Interviewer: The binder covers a patch of strands and adjoining loops on a restriction endonuclease from Subdoligranulum sp. APC924/74, and the sequence shown may be just one domain of that enzyme.

The target sequence is: MQNKLAAVDAMDGHEFEYFCAELLKENGFVNVEVTQASGDFGVDVLAEKDGVTYAVQCKCYSDKVGNHAVQEATSGAQYYHRMVAVVLTNSTFTPAAIETAQKTNVLLWDREKLKEMMA

The starting binder, a nanobody, is: QVQLQESGGGLVQAGDSLRLSCTTSGSSISTFILGWFRQAPGEEREFGASINYDGLTIYADSVKGRFTISRDNAKNTVYLQMNSLKAEDTAVYYCAALRLRRPGKGSEYSYWGQGTQVTVSS

In silico complex, binder last:
Amino acid sequence: MQNKLAAVDAMDGHEFEYFCAELLKENGFVNVEVTQASGDFGVDVLAEKDGVTYAVQCKCYSDKVGNHAVQEATSGAQYYHRMVAVVLTNSTFTPAAIETAQKTNVLLWDREKLKEMMA
Amino acid sequence: QVQLQESGGGLVQAGDSLRLSCTTSGSSISTFILGWFRQAPGEEREFGASINYDGLTIYADSVKGRFTISRDNAKNTVYLQMNSLKAEDTAVYYCAALRLRRPGKGSEYSYWGQGTQVTVSS
Repeated sequence: MQNKLAAVDAMDGHEFEYFCAELLKENGFVNVEVTQASGDFGVDVLAEKDGVTYAVQCKCYSDKVGNHAVQEATSGAQYYHRMVAVVLTNSTFTPAAIETAQKTNVLLWDREKLKEMMA
Repeated sequence: QVQLQESGGGLVQAGDSLRLSCTTSGSSISTFILGWFRQAPGEEREFGASINYDGLTIYADSVKGRFTISRDNAKNTVYLQMNSLKAEDTAVYYCAALRLRRPGKGSEYSYWGQGTQVTVSS
């Protein structure tokens, strides 16, 4: 596990997006696609599971992920007409990000969730 | 403790309509994504329909245009209106609820009802 996580931590943003897409497929998500629109709407991966549609923002950071990622994910879910906005990171979230996510129905998948999905 | 209870199942003829209800106790449904699933004998449970907190709906292809999911948050109830029923719709129907949570949760329906039998005779 630790060697796999070190490899993830070394990824750039594009590598991490495709890694997350593959990881979602391995965890039973379907209709998984990496978005092609450069720089728009704050989400990188679209996915579906059990009649729930997801817009996923992927953040590969050494520092905690802040509130802006949550706001971007919300905007992207709205644009792509997804039921759930997600921020998926190899790191953790600031208290402000957690508070905002609870108020905006954004799902936060941190390093512990990432490890669970990689197991 | 959140509990879901389905009702409205029964025996009907092909072409008939039936409305299922699912009442929630222990929490408001206003923050849930709600779904209806079904399981025919010897088959895996399959998705039928879902509705989120904002009223966005998703339907399986096999029921699209015939089934309508709706919610009444004041009554803590989700409905499945089933029209133009076919023998292939015969199954136990389950309602399910997904409540978003912090990391480690929220990607799977966490609460399930006991199920209600729908039988469609030809």

What does that surface offer?

Designer: On the target, a turn at Asp50 and Gly51 lies beside charged Lys49, while Val52, Met83 and Val84 supply nonpolar surface and Asn105 adds a polar amide. The nanobody meets them with its three binding loops, CDR1 to CDR3, and two framework phenylalanines. Numbering runs sequentially along each chain, without an antibody scheme. Every structure and outcome here is a computed prediction, and none comes from an experiment.

Interviewer: Each trial is compared with the parent sequence, meaning the best design so far. What happens with lysine in place of Gly104, in the binder's CDR3?

Designer: The calculation rates it about level with the parent sequence. Glycine only grazes the target's Lys113 and Glu116, and lysine finds no lasting partner. The binder's Ile33 picks up contact with target Met83, but the mutation is not kept.

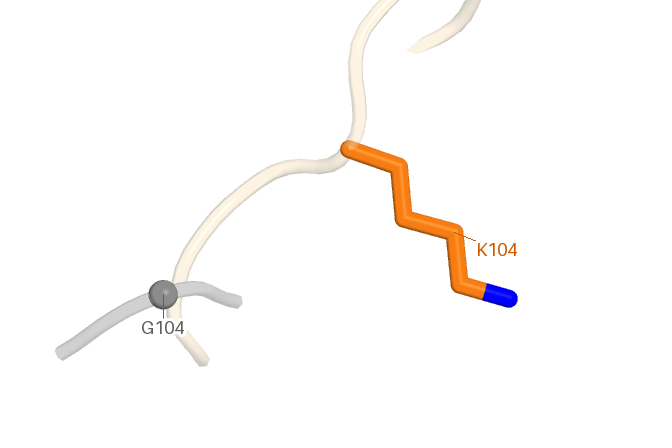
Lysine in place of Gly104, with old in gray and new in orange; target residues, blue in the close-ups, are too distant to appear here. Throughout, dashed lines are the polar contacts of just the one model drawn; the text goes by what most predictions agree on, which may be fewer bonds.

Interviewer: And arginine in place of Asn52, in CDR2?

Designer: It is neither favored nor disfavored. Asparagine rests against the target's Met83. Arginine keeps that contact and adds hydrogen bonds to the backbone of target Arg82 and Met83, while the backbone of binder Ser107 bonds to target Tyr54. The cost of ordering a long, flexible side chain may offset these gains. Asn52 stays.

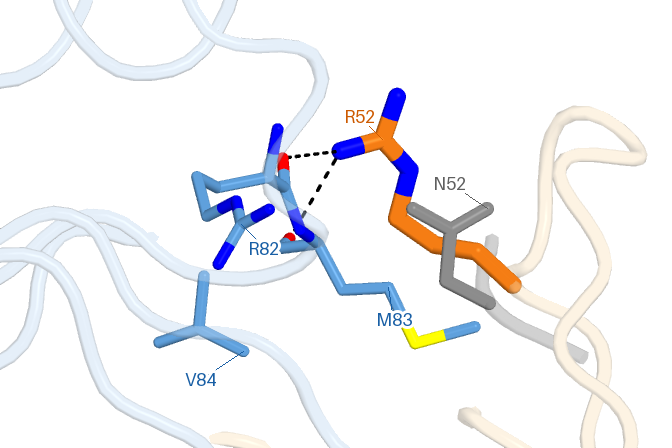
Arginine in place of Asn52, with target Arg82, Met83 and Val84.

Interviewer: What about arginine in place of Gly104?

Designer: The calculation has no real preference. Like lysine, arginine gives up glycine's glancing contacts without settling on the target, and binder Ile33 again meets target Met83. The parent sequence stands.

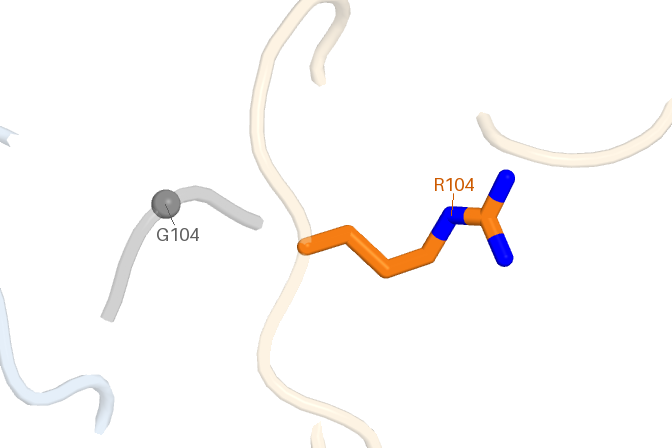
Arginine in place of Gly104, with no target residue near enough to draw.

Interviewer: How does asparagine in place of Gly104 compare?

Designer: It also comes out about even. The shorter, neutral side chain holds no steady contact, and the same Ile33 contact appears. All three replacements are tolerated without benefit, which suggests that a side chain here has little to engage. Glycine remains.

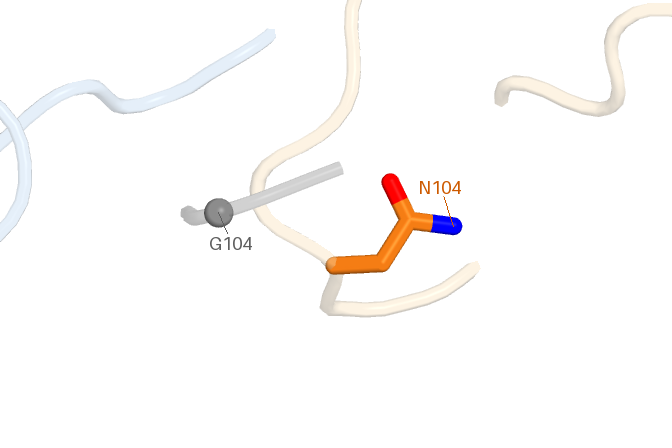
Asparagine in place of Gly104, with no target residue within drawing range.

Interviewer: In CDR2, what does isoleucine in place of Leu56 do?

Designer: It makes little difference to the calculation. Both isomers lie against the target's Met83, so moving the branch point seems to preserve the nonpolar contact. Leucine is retained.

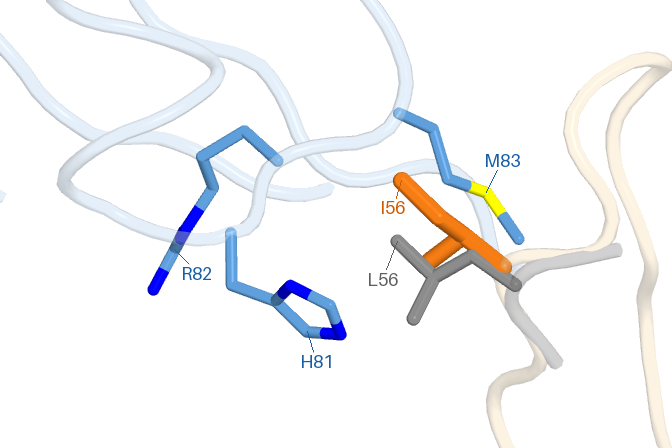
Isoleucine in place of Leu56, beside target His81, Arg82 and Met83.

Interviewer: And leucine in place of Ser50, in the same loop?

Designer: That is strongly disfavored by the calculation. Serine makes a hydrogen bond to the backbone of the target's Gly51, whereas the leucine variant cannot be placed reliably on the target. Leucine has no hydroxyl and is probably too bulky so close to the turn, though this trial cannot separate those explanations. Ser50 stays.

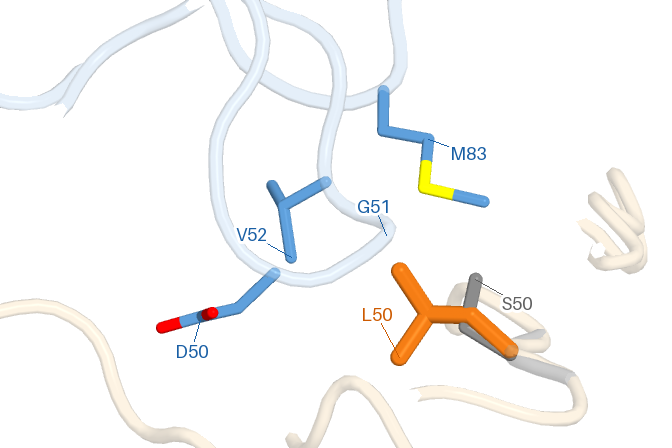
Leucine in place of Ser50, overlaid on the earlier pose with target Asp50, Gly51, Val52 and Met83.

Interviewer: What comes of asparagine in place of Ile58, also in CDR2?

Designer: The calculation favors it by a wide margin, and it becomes the parent sequence. Isoleucine lies against the target's Thr53 and Met83. Asparagine instead forms hydrogen bonds with target Glu48 and the backbone of Gly51. The binder's Leu56 also gains contact with target His81 and Arg82, although binder Glu108 loses its salt bridge to target Lys49. The likely lesson is that this spot offers polar partners that a hydrocarbon cannot satisfy.

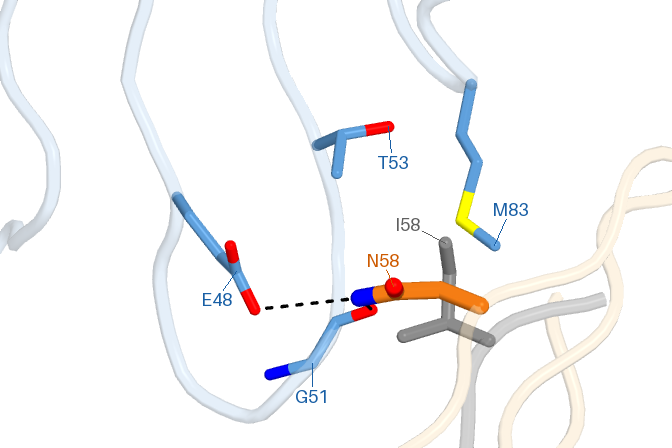
Asparagine in place of Ile58, with target Glu48, Gly51, Thr53 and Met83.

Interviewer: On that background, how does valine in place of Tyr109 fare in CDR3?

Designer: It is heavily disfavored and is dropped. Tyrosine lies against the target's Asp50 and Val52 and hydrogen bonds to the Asp50 backbone. Valine maintains none of this, and the modelled binder shifts position. That suggests the tyrosine helps anchor the whole arrangement.

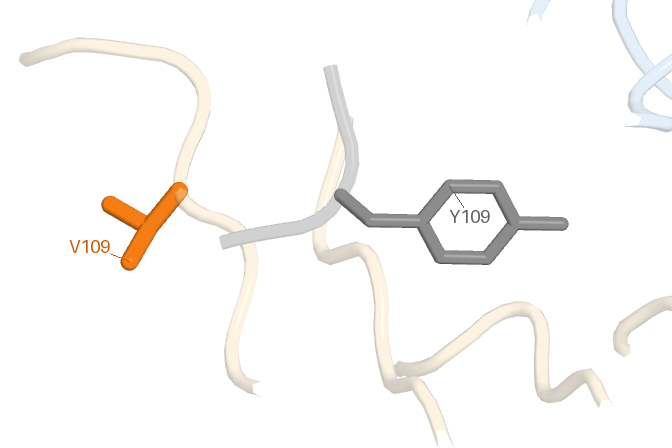
Valine in place of Tyr109, with no target residue close enough to show.

Interviewer: And histidine in place of Tyr109?

Designer: This too is strongly disfavored by the calculation. Histidine is aromatic and can form hydrogen bonds, yet no dependable model of the complex emerges. Taken with valine, this implies that tyrosine's reach, ring and hydroxyl together suit the target's Asp50 turn. Tyrosine is kept.

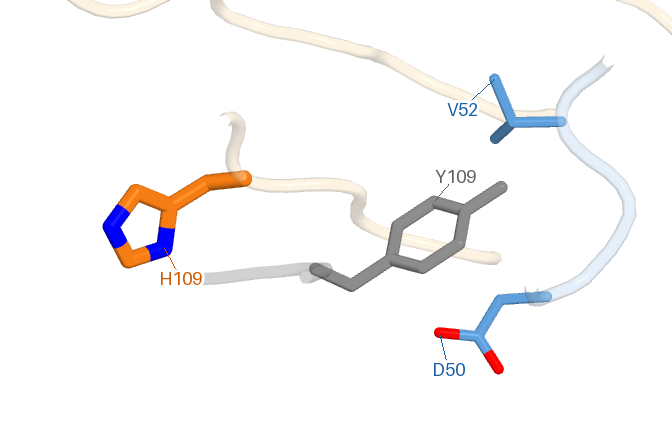
Histidine in place of Tyr109, with target Asp50 and Val52.

Interviewer: Suppose arginine in place of Asn52 and isoleucine in place of Asn58 come together with asparagine in place of Arg101, in CDR3?

Designer: The calculation disfavors the combination, so the parent sequence holds. Arg52 bonds to the backbone of target Arg82 and Met83, but Asn52 already bonds to that of Met83 in this background. Ile58 trades its predecessor's hydrogen bonds for packing. Asn101 only brushes target Gln102 and Asn105, both of which Arg101 holds by hydrogen bonds. Elsewhere, binder Leu56 leaves target His81 and Arg82, binder Ser107 meets target Trp109, and the Glu108 salt bridge returns. Position 58 is a reasonable suspect given its earlier result, but the blame cannot be apportioned.

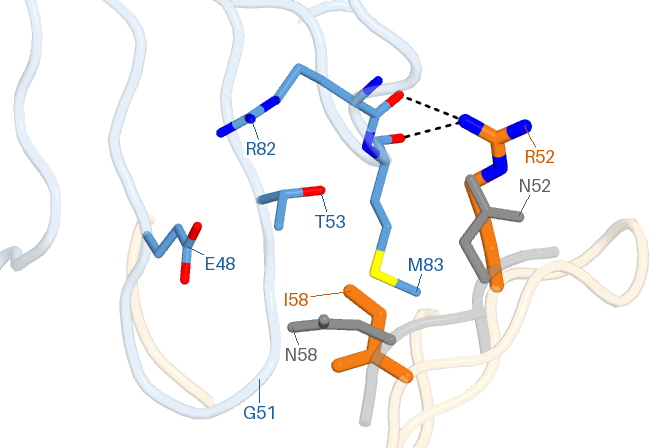
Isoleucine in place of Asn58 and arginine in place of Asn52, with target Glu48, Gly51, Thr53, Arg82 and Met83.

Interviewer: What about alanine in place of Lys105, in the binder's CDR3?

Designer: Alanine is favored by the calculation and is carried forward. Lysine has no stable contact with the target, whereas the alanine backbone hydrogen bonds to target Trp109. Nearby, binder Ser107 settles against target Phe29 and Trp109 and bonds to Lys49. Since the gains involve the backbone and a neighbor, removing the lysine side chain probably lets the loop sit closer.

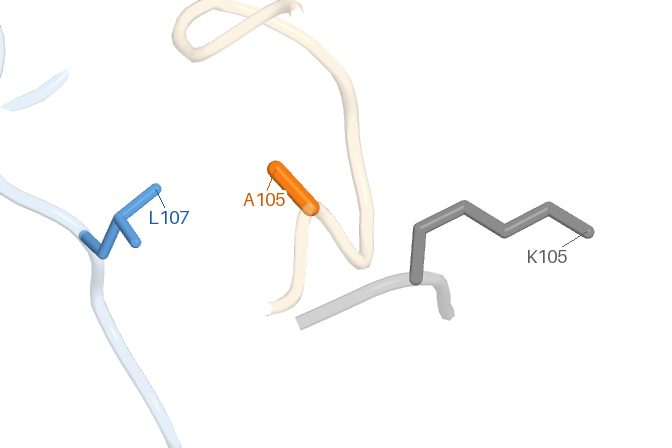
Alanine in place of Lys105, with target Leu107.

Interviewer: How does lysine in place of Asn58 turn out?

Designer: The two are rated about equally, and asparagine stays. Lysine replaces the hydrogen bonds to target Glu48 and Gly51 with a salt bridge to Glu48, and lies along Gly51 and Thr53. Both residues give Glu48 a polar partner, which may be what sets them apart from isoleucine.

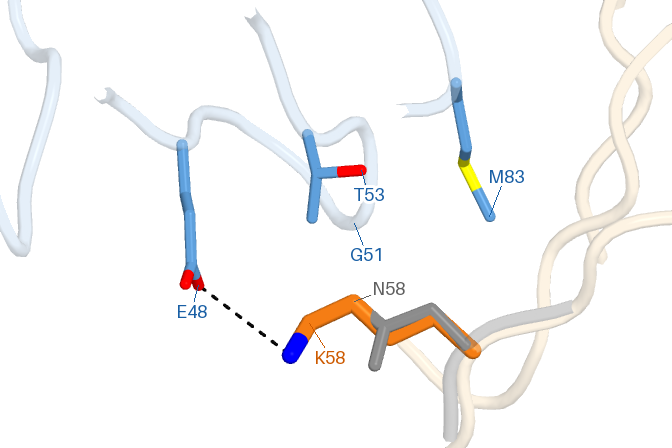
Lysine in place of Asn58, with target Glu48, Gly51, Thr53 and Met83.

Interviewer: Take one mutation in each loop: valine in place of Ile33, threonine in place of Tyr53 and aspartate in place of Arg99. What follows?

Designer: The calculation favors the set, and all three enter the parent sequence. Ile33 rests on target Val52 and Val84, and Tyr53 on target Asn105, while their smaller replacements only skim those residues. Neither residue at binder position 99 keeps a target contact. The one gain is a hydrogen bond from the backbone of binder Gly104 to target Lys113. These contacts do not fully explain the improvement, and no single mutation can take the credit.

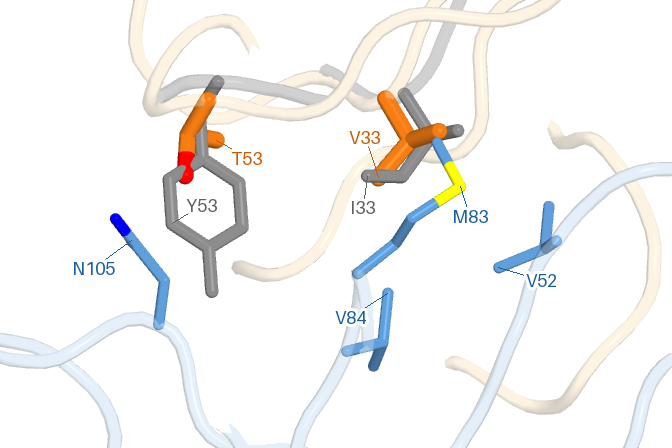
Valine in place of Ile33 and threonine in place of Tyr53, with target Val52, Met83, Val84 and Asn105.

Interviewer: What of arginine in place of Asn52, isoleucine in place of Leu56 and proline in place of Ala105?

Designer: Together they are sharply disfavored, and none is kept. In the parent sequence, these positions engage target His81, Arg82, Met83 and Trp109, but the variant has no trustworthy placement. The first two mutations are neutral individually on the starting design, which casts suspicion on proline, with its restricted backbone and missing amide hydrogen. It is never tried alone, however, and the mutations may interact.

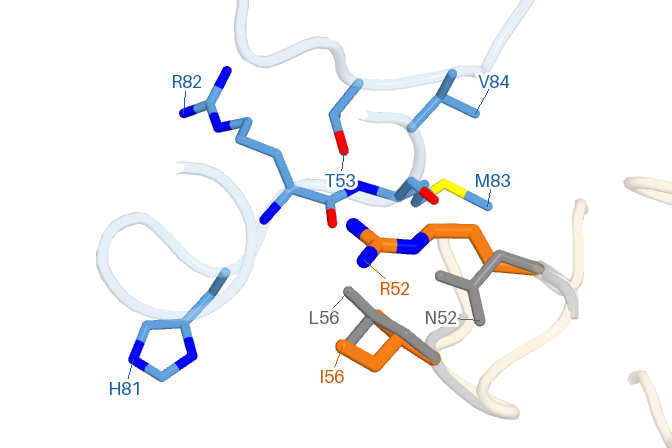
Arginine in place of Asn52 and isoleucine in place of Leu56, overlaid on the earlier pose with target Thr53, His81, Arg82, Met83 and Val84.

Interviewer: And tryptophan in place of Leu100, in CDR3?

Designer: Tryptophan is disfavored by the calculation, so leucine remains. Both touch the target's Val84, Asn105 and Leu107. With the larger ring, though, binder Thr31 loses contact with target Asn105, and binder Gly104 loses its bond to target Lys113. The extra bulk may nudge neighboring parts of the binder away.

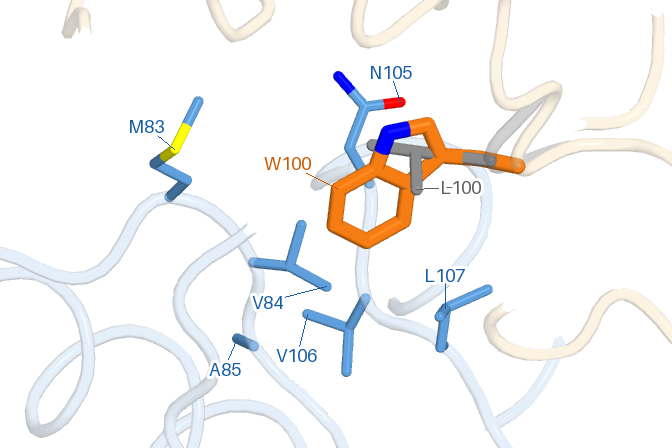
Tryptophan in place of Leu100, with target Met83, Val84, Ala85, Asn105, Val106 and Leu107.

Interviewer: How about tyrosine in place of Phe32 and isoleucine in place of Val33, both in CDR1, with serine in place of Ala105?

Designer: The calculation disfavors this group, and the parent sequence is unchanged. Neither aromatic residue at binder position 32 holds on to the target. Ile33 meets target Val84 more firmly than valine does, but Ser105 lacks alanine's backbone bond to target Trp109. That loss is a plausible cause, although the trial does not isolate it.

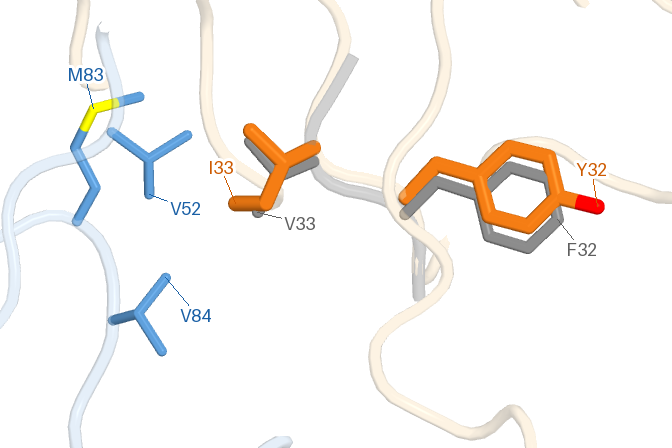
Isoleucine in place of Val33 and tyrosine in place of Phe32, with target Val52, Met83 and Val84.

Interviewer: Which design ranks highest overall?

Designer: It carries valine in place of Ile33, threonine in place of Tyr53, asparagine in place of Ile58, aspartate in place of Arg99 and alanine in place of Lys105. The calculation strongly favors it over the start, and its interface is predicted with confidence.

Its sequence is: QVQLQESGGGLVQAGDSLRLSCTTSGSSISTFVLGWFRQAPGEEREFGASINTDGLTNYADSVKGRFTISRDNAKNTVYLQMNSLKAEDTAVYYCAALDLRRPGAGSEYSYWGQGTQVTVSS

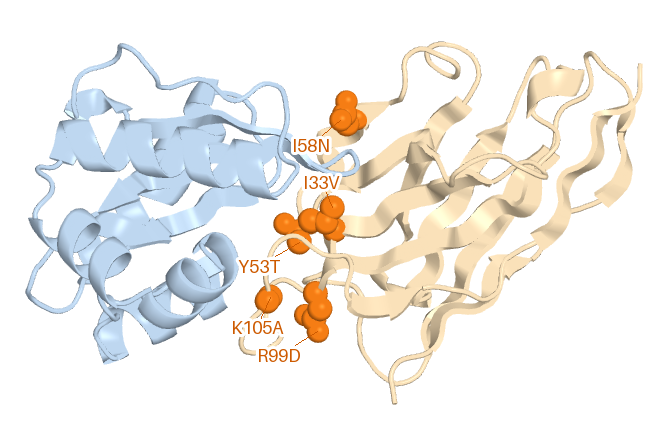
The whole final complex, with the target pale blue, the binder pale orange and side chains that differ from the start as orange spheres.

Interviewer: So what does this target want from a binder?

Designer: The predictions favor well-fitted polar contacts around the target's Asp50 and Gly51 turn. On the binder, that means serine at 50, tyrosine at 109, and asparagine or lysine at 58 to engage target Glu48. Framework Phe37 and Phe47 also cover the turn, though neither is varied.

Across the nonpolar patch, they favor moderate bulk, with binder Leu56 against target Met83 and binder Leu100 against target Val84 and Leu107. The binder's Asn52 and Arg101 add hydrogen bonds to the target backbone. Alanine at binder position 105 appears to help CDR3 reach target Trp109, and binder Val33, Thr53 and Asp99 are supported only as a set.

The predictions argue against leucine at binder position 50, isoleucine at 58, tryptophan at 100, lysine at 105, and valine or histidine at 109. Proline and serine at 105 are suspect, though seen only in combinations. Replacing the binder's Gly104, or adding hydrogen bonds through arginine at 52, brings no predicted gain in binding.